The target was a TPM domain-containing protein.

Target sequence: MVTTSETTQIITQPKIEESVEPSIKRWFKHLCYLPASSRYFSKQDKQAIADAVQQAEHGHVGEIQVVIEGHIPVSQAYRQNTRLRAQQLFAELGVWDTALNSGVLLYLNLCERTVEIIFDRGIRNATNDQVWQQICEAIVQKLKQKQYQQAVVIGVQQIGEVMSRFYDENMPDQSNELGNAPIILN

Starting nanobody, numbered sequentially along its chain: QVQLVESGGGLVQPGGSLRLSCAASGFTFSSSGMTWVRQAPGKGPEWIATISKDGYTPYDDSTKGRFTISRDNAKNTLYLQMTSLKPEDTALYYCAKEKYDGHVMYWDPYEYRGPGTQVTVSS

The two are predicted to dock like this:
Amino acid sequence: MVTTSETTQIITQPKIEESVEPSIKRWFKHLCYLPASSRYFSKQDKQAIADAVQQAEHGHVGEIQVVIEGHIPVSQAYRQNTRLRAQQLFAELGVWDTALNSGVLLYLNLCERTVEIIFDRGIRNATNDQVWQQICEAIVQKLKQKQYQQAVVIGVQQIGEVMSRFYDENMPDQSNELGNAPIILN
Amino acid sequence: QVQLVESGGGLVQPGGSLRLSCAASGFTFSSSGMTWVRQAPGKGPEWIATISKDGYTPYDDSTKGRFTISRDNAKNTLYLQMTSLKPEDTALYYCAKEKYDGHVMYWDPYEYRGPGTQVTVSS
Repeated sequence: MVTTSETTQIITQPKIEESVEPSIKRWFKHLCYLPASSRYFSKQDKQAIADAVQQAEHGHVGEIQVVIEGHIPVSQAYRQNTRLRAQQLFAELGVWDTALNSGVLLYLNLCERTVEIIFDRGIRNATNDQVWQQICEAIVQKLKQKQYQQAVVIGVQQIGEVMSRFYDENMPDQSNELGNAPIILN
Repeated sequence: QVQLVESGGGLVQPGGSLRLSCAASGFTFSSSGMTWVRQAPGKGPEWIATISKDGYTPYDDSTKGRFTISRDNAKNTLYLQMTSLKPEDTALYYCAKEKYDGHVMYWDPYEYRGPGTQVTVSS
């Protein structure tokens, strides 16, 4: 008789320095965050962002997903900061699952007032960190001036310029596997 | 713990000049971006200028050409040189440490800011 017992899965937790502690303060901040994202991004702003994404993806295989989120879902905010939230969205939205692993996520969290760019290691290794920091600084400059739509547009344009140089040199074919419209979450 | 203390504010006549200082401690100043913000009574905070760790200095359009941000890393001090001051420049001026961990950049300076120094431009 052949037993159906499978190999016991040994779960080895890596030793993780706590970079994200559970936080009642963060949970409460996100619970109490009330402004609708439409306060900052009108229908016309969303269209301008979608147009910018379409233009930034032109001529290369890289795809840009924009996500603007009012607050981390309250059920998750106790155990997640915006970095973990952005990584979750990158995975769940399939940004990593493009034909050439060529997806880039631009994530804004309005509650925490944060900007993040998540992308595959290939892009990171082909560029220096100063380039990405300068893009984030340009976005943040516009956000500090309360120019929310322009901040996203200039960020998308600059990301597209970096991707165009990277993919034009290494990847001659193009596909568009992600939608161009920004995903706006409350 | 991050500490920021502004000084150099005061009463000045229109067209005058003033230099603000921000003494910093509790962090590696030379590795941090720094920002000046002002807030007039009854108005929200207004970003003025940022200076990155690498010396990049973006300015708000309303103060560009009149205000100059600078830093002295040896003294852990941030400066704002203001010239051609106008009555609408009257505000509480405070410095803030930029919050960036290599991946996440924050545009809200409130978590790491000083108490501010008052600038009043009046005849």

All structures were computed, and whether an edit strengthened, weakened or preserved binding was likewise predicted rather than measured.

## Trial 1: Glu98→Asp

The edit Glu98→Asp, in the binder's CDR3, was predicted to destabilize the complex. Glu98 had only grazed target Lys144, and the variant could not be placed reliably on the target. Aspartate keeps the negative charge but is one methylene shorter, so it may have lacked the reach to approach the lysine. The starting design remained the parent.

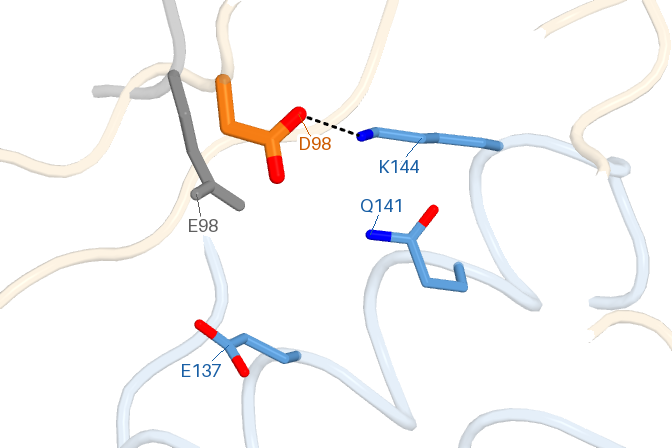
Glu98→Asp with target Glu137, Gln141 and Lys144, showing the old side chain in gray, the new one in orange and target residues in blue. These views use one predicted model apiece and draw its polar contacts as dashes; the text follows the consensus of the predictions, so the two can differ.

## Trial 2: Asp54→Gln

Asp54→Gln, in CDR2, left the design about level with the parent by the score. The aspartate had brushed target Gln130, whereas the glutamine brushed Gln133, roughly a helical turn away. One marginal contact replaced another, which probably explained the indifference to charge and length. The edit was not kept.

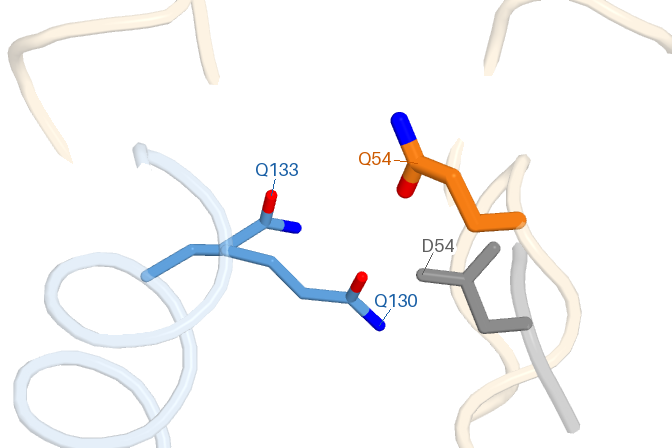
Asp54→Gln beside target Gln130 and Gln133.

## Trial 3: Glu98→Asn and Tyr100→Gln

A variant with two CDR3 edits, Glu98→Asn and Tyr100→Gln, was inferior by the score and was set aside. In the parent, Glu98 lay near target Lys144 and Tyr100 rested against target Gln133; the variant gave no dependable binding geometry. Losing either the negative charge or the aromatic surface could have been costly, but the trial did not separate the two.

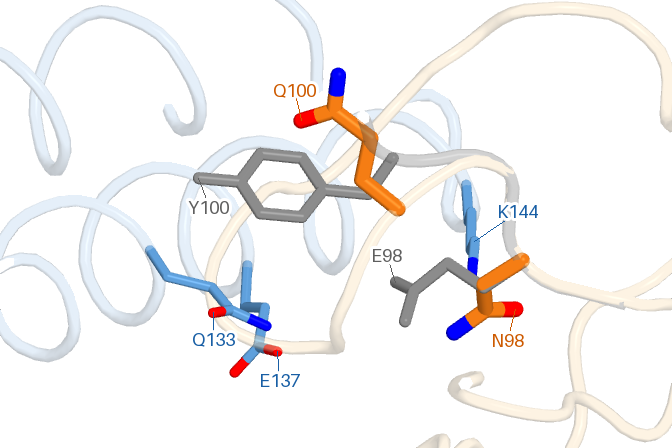
Glu98→Asn and Tyr100→Gln, laid onto the parent's pose, with target Gln133, Glu137 and Lys144.

## Trial 4: Met105→Leu and Trp107→Gln

Together, Met105→Leu and Trp107→Gln in CDR3 were predicted to destabilize the complex greatly. The original residues had formed backbone hydrogen bonds to a target strand, Met105 with Val115 and Trp107 with Arg113. Met105 also lay against Cys136, Glu137 and Val140 of a target helix, while Trp107 spanned target Leu110, Arg113, Thr114, Val115, Val140 and Leu143.

The variant had no well-defined placement, and both edits were dropped. A small polar amide seemed a poor substitute for an indole on this partly hydrophobic surface, although the branched leucine may also have contributed.

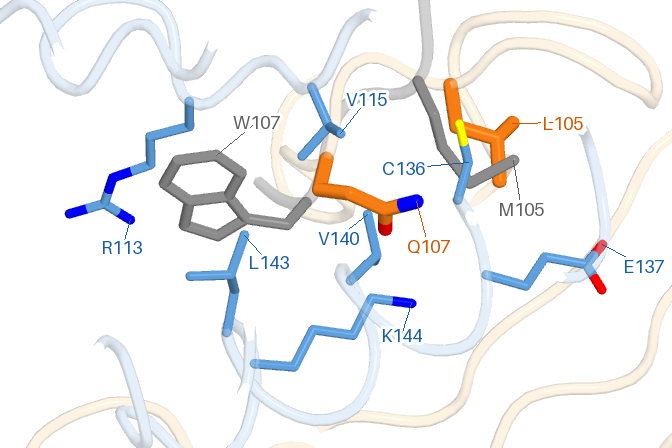
Met105→Leu and Trp107→Gln, laid onto the parent's pose, with target Arg113, Val115, Cys136, Val140 and Leu143.

## Trial 5: Tyr56→Arg and Met105→Phe

Combining Tyr56→Arg in CDR2 with Met105→Phe in CDR3 gave a design that was superior by the score. Tyr56 had made only glancing contact with target Glu137, but the positively charged arginine formed a salt bridge with it. Phe105 preserved the backbone bond to target Val115 and the packing against Cys136, Glu137 and Val140, and it also reached Gln133.

Either the charge pairing or the broader packing could have supplied the gain. Both edits passed into the new parent.

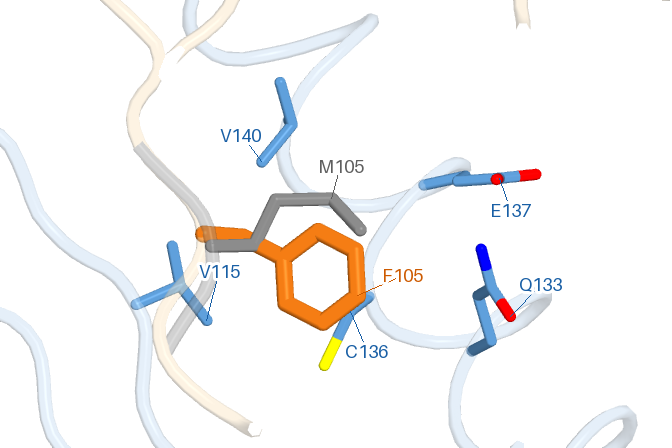
Met105→Phe among target Val115, Gln133, Cys136, Glu137 and Val140.

## Trial 6: Asp108→Ser

By the score, the single CDR3 edit Asp108→Ser was far inferior to the parent. Asp108 had leaned on target Arg113 and formed a salt bridge with it, which a neutral serine cannot do. This particular parent may have depended on that pairing, but the variant's position was too uncertain to confirm the explanation. The parent was unchanged.

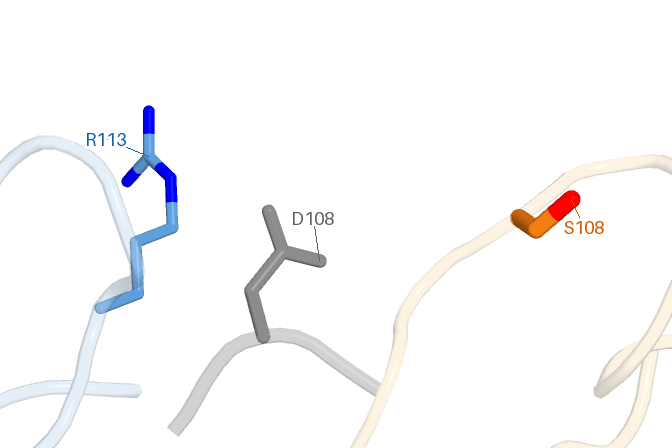
Asp108→Ser, laid onto the parent's pose, beside target Arg113.

## Trial 7: Pro58→Phe, Phe105→Tyr and Asp108→Ser

Pro58→Phe in CDR2, together with Phe105→Tyr and Asp108→Ser in CDR3, was predicted to stabilize the complex. Phe58 met target Gln141, as the proline had, but offered a broader surface. Tyr105 kept the backbone bond to target Val115 and the contacts with Gln133 and Cys136, while giving up Glu137 and Val140. Ser108 still touched target Arg113, without a salt bridge. Elsewhere, binder Thr50 settled against target Gln141, and binder Asp54 came close to the like-charged target Glu137.

All three edits were carried forward, though none could be credited individually. The serine that had been so costly alone was tolerated here, suggesting that the need for the Arg113 salt bridge depended on the rest of the binder.

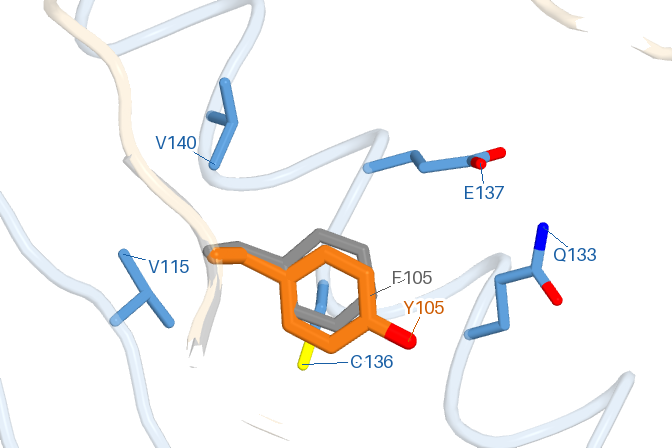
Phe105→Tyr among target Val115, Gln133, Cys136, Glu137 and Val140.

## Trial 8: His103→Asp and Tyr106→Trp

The CDR3 pair His103→Asp and Tyr106→Trp proved far inferior by the score and was discarded. His103 had rested on target Arg83 and Tyr106 on target Thr114, and no reliable arrangement emerged for their replacements. An aspartate near an arginine might look attractive, but charge complementarity also requires suitable geometry. The loss of the histidine ring, the bulk of the tryptophan or both may have been responsible.

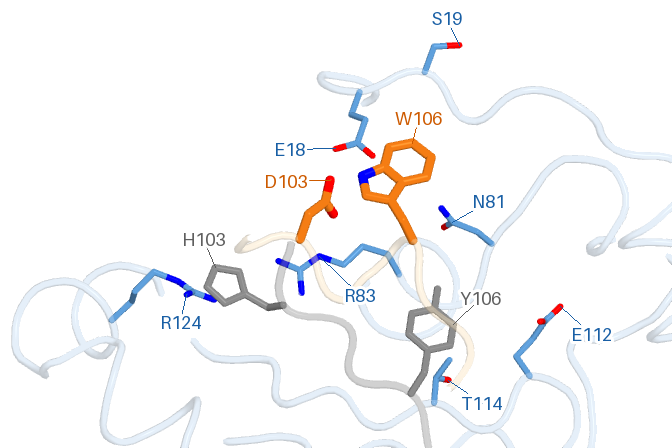
His103→Asp and Tyr106→Trp, laid onto the parent's pose, with target Asn81, Arg83, Glu112 and Thr114.

## Trial 9: Tyr105→Met and Trp107→Gln

A large destabilization was predicted for Tyr105→Met with Trp107→Gln, both in CDR3. The parent's two aromatic residues had each bridged the target's strand and helix, whereas the variant could not be positioned with confidence. Gln107 had now fared badly alongside both leucine and methionine at position 105. That cast suspicion on the loss of tryptophan without isolating it, and neither edit was retained.

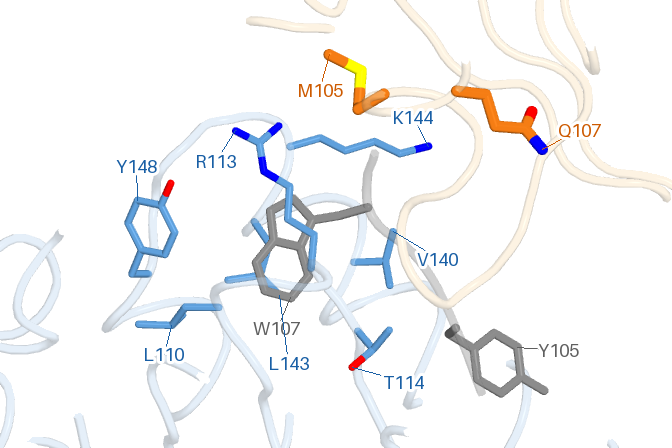
Tyr105→Met and Trp107→Gln, laid onto the parent's pose, with target Leu110, Arg113, Thr114, Val140 and Leu143.

## Trial 10: Phe58→Arg

Phe58→Arg, in CDR2, made the design far inferior by the score. The phenyl ring had lain against target Gln141, and the arginine variant yielded no trustworthy model of the complex. Since both proline and phenylalanine had packed there, the site appeared to suit a nonpolar ring better than a flexible, charged chain. Phe58 stayed.

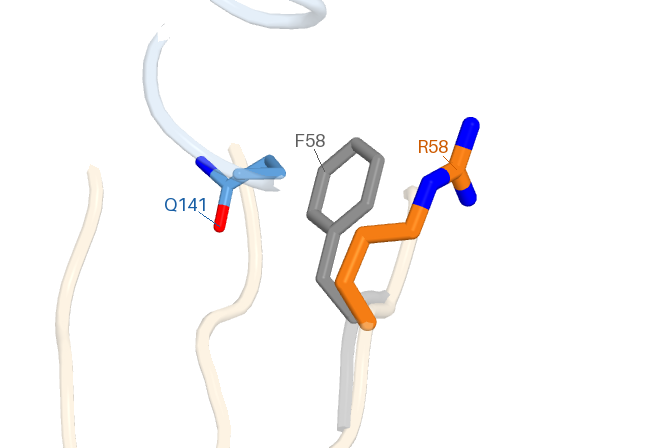
Phe58→Arg, laid onto the parent's pose, beside target Gln141.

## Trial 11: Arg56→His

The CDR2 edit Arg56→His was predicted to destabilize the complex. Arg56 had run alongside target Gln134 and formed a salt bridge with Glu137, but histidine held no consistent contact with the target. The close approach of binder Asp54 to target Glu137 also disappeared, evidently without making up the loss. Shorter and mostly neutral, histidine probably lacked both the reach and the charge for this site, so arginine was retained.

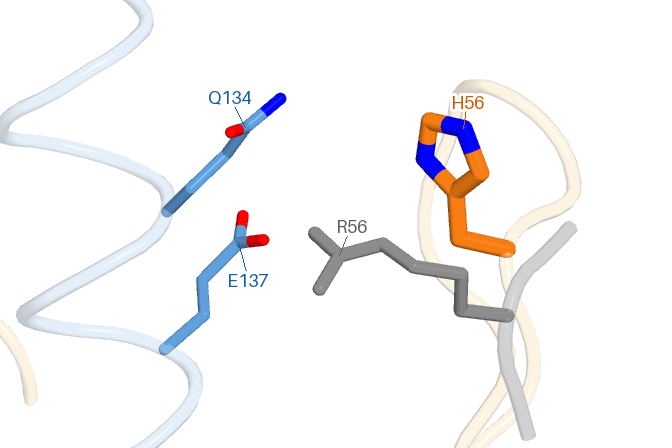
Arg56→His with target Gln134 and Glu137.

## Trial 12: Tyr106→Lys

With Tyr106→Lys in CDR3, the design was inferior by the score. Both residues packed against target Thr114, so the contacts did not explain the difference. A rigid ring may have supported the loop better than a flexible lysine. The parent kept its tyrosine.

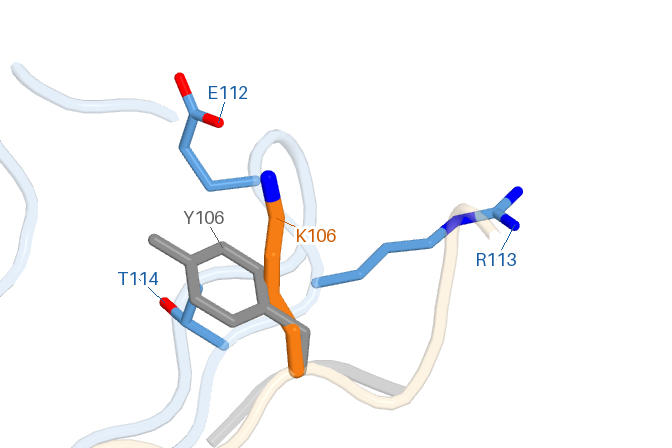
Tyr106→Lys beside target Glu112, Arg113 and Thr114.

## Trial 13: Trp107→Met

On its own, the CDR3 edit Trp107→Met was predicted to destabilize the complex severely. Trp107 had stretched from target Leu110 and the adjoining strand to Val140 and Leu143 on the helix; with methionine, no convincing binding mode was found. This trial isolated the position and suggested that hydrophobic character alone was insufficient. The size and flat shape of the indole probably mattered too, and the edit was rejected.

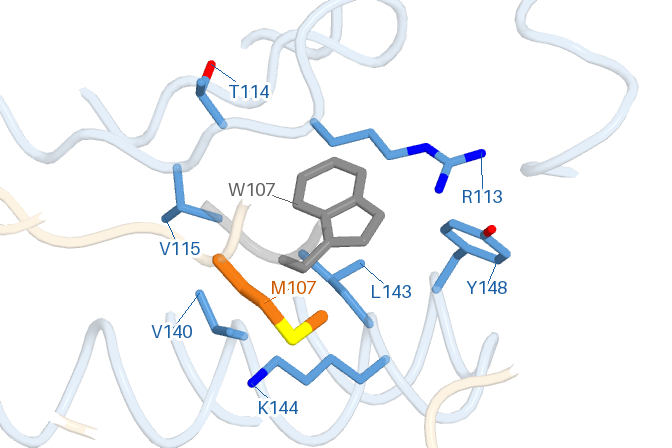
Trp107→Met, laid onto the parent's pose, with target Arg113, Thr114, Val115, Val140 and Leu143.

## Trial 14: Arg56→Lys and Trp107→Pro

The variant carrying Arg56→Lys in CDR2 and Trp107→Pro in CDR3 was far inferior by the score, and the parent stood. Its placement on the target was unresolved. Lysine could in principle have preserved the salt bridge to target Glu137, whereas proline removed both the indole and the backbone NH at a position hydrogen-bonded to target Arg113. Proline was therefore the likelier cause, although the edits were not tested separately.

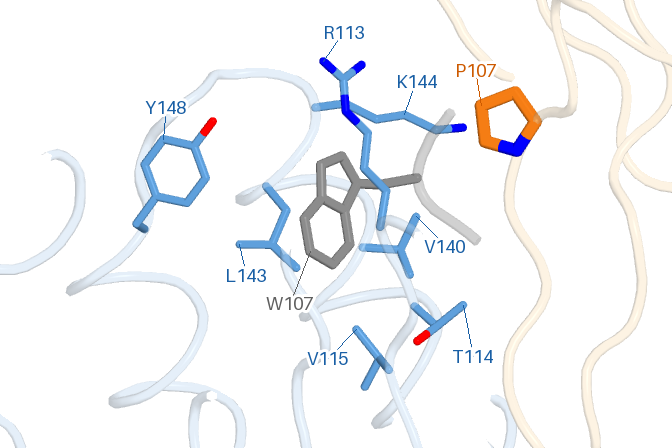
Trp107→Pro, laid onto the parent's pose, with target Arg113, Thr114, Val115, Val140 and Leu143.

## Trial 15: Ser108→Gly

Ser108→Gly, in CDR3, was superior by the score and gave the new parent. Serine had packed against target Arg113, while glycine only skimmed Glu112 and Arg113. Binder Asp61 gained a backbone hydrogen bond to target Gln145, and binder Asp54 no longer sat close to target Glu137. Packing was lost between binder Thr50 and target Gln141, and between binder Trp107 and target Val140.

The local contacts did not account for the gain. Glycine's backbone freedom may have let the binder settle more favorably as a whole.

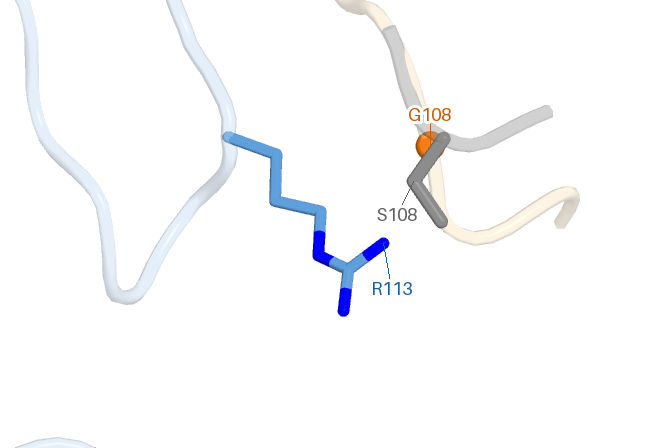
Ser108→Gly beside target Arg113.

## Trial 16: Tyr105→Met

Made alone, the CDR3 edit Tyr105→Met was predicted to stabilize the complex and was kept. Methionine maintained the backbone bond to target Val115 and the contact with Cys136, exchanging Gln133 for Glu137 and Val140. Elsewhere, binder Thr35 gained a hydrogen bond to target Lys144, and binder Tyr100 and Trp107 regained target Gln133 and Val140, respectively. The bond from binder Asp61 to target Gln145 was lost.

A flexible, nonpolar side chain seemed to fit against the helix better than tyrosine did. The result also pointed to Trp107→Gln as the main liability in trial 9.

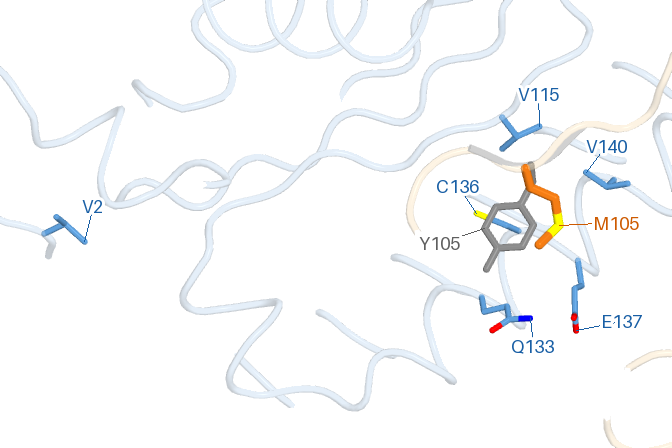
Tyr105→Met among target Val115, Gln133, Cys136, Glu137 and Val140.

## The final design and its target

The design from trial 16 was the best overall and far superior to the start by the score, with a confidently predicted interface. Its net edits were Tyr56→Arg, Pro58→Phe and Asp108→Gly.

Final sequence: QVQLVESGGGLVQPGGSLRLSCAASGFTFSSSGMTWVRQAPGKGPEWIATISKDGRTFYDDSTKGRFTISRDNAKNTLYLQMTSLKPEDTALYYCAKEKYDGHVMYWGPYEYRGPGTQVTVSS

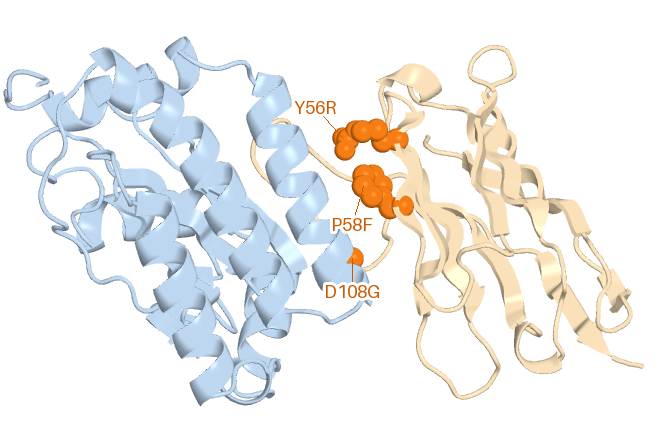
The whole final complex, with the target in pale blue, the binder in pale orange and side chains that differ from the start as orange spheres.

The predictions favored a CDR3 that paired its backbone with target Arg113 and Val115 while covering the nonpolar surface between strand and helix. This called for the large indole of Trp107 and, at position 105, methionine in preference to tyrosine. Binder His103 and Val104 at target Arg83, Tyr106 at target Thr114 and Tyr100 at target Gln133 flanked that core.

Along the target helix, the predictions favored a long, positive side chain at binder position 56 to pair with Glu137, and a nonpolar ring at position 58 to lie against Gln141. They preferred glutamate to aspartate at position 98, which in the final model formed a salt bridge with target Lys144, alongside hydrogen bonds from binder Thr35 and Thr50. Position 54 tolerated glutamine, and glycine outranked serine at 108, although the cost of removing aspartate there depended on the accompanying edits.

The changes to avoid, by these predictions, were above all replacing Trp107 or placing arginine at 58, along with combining Asp103 and Trp106. Smaller but clear penalties came from histidine at 56, aspartate at 98 and lysine at 106.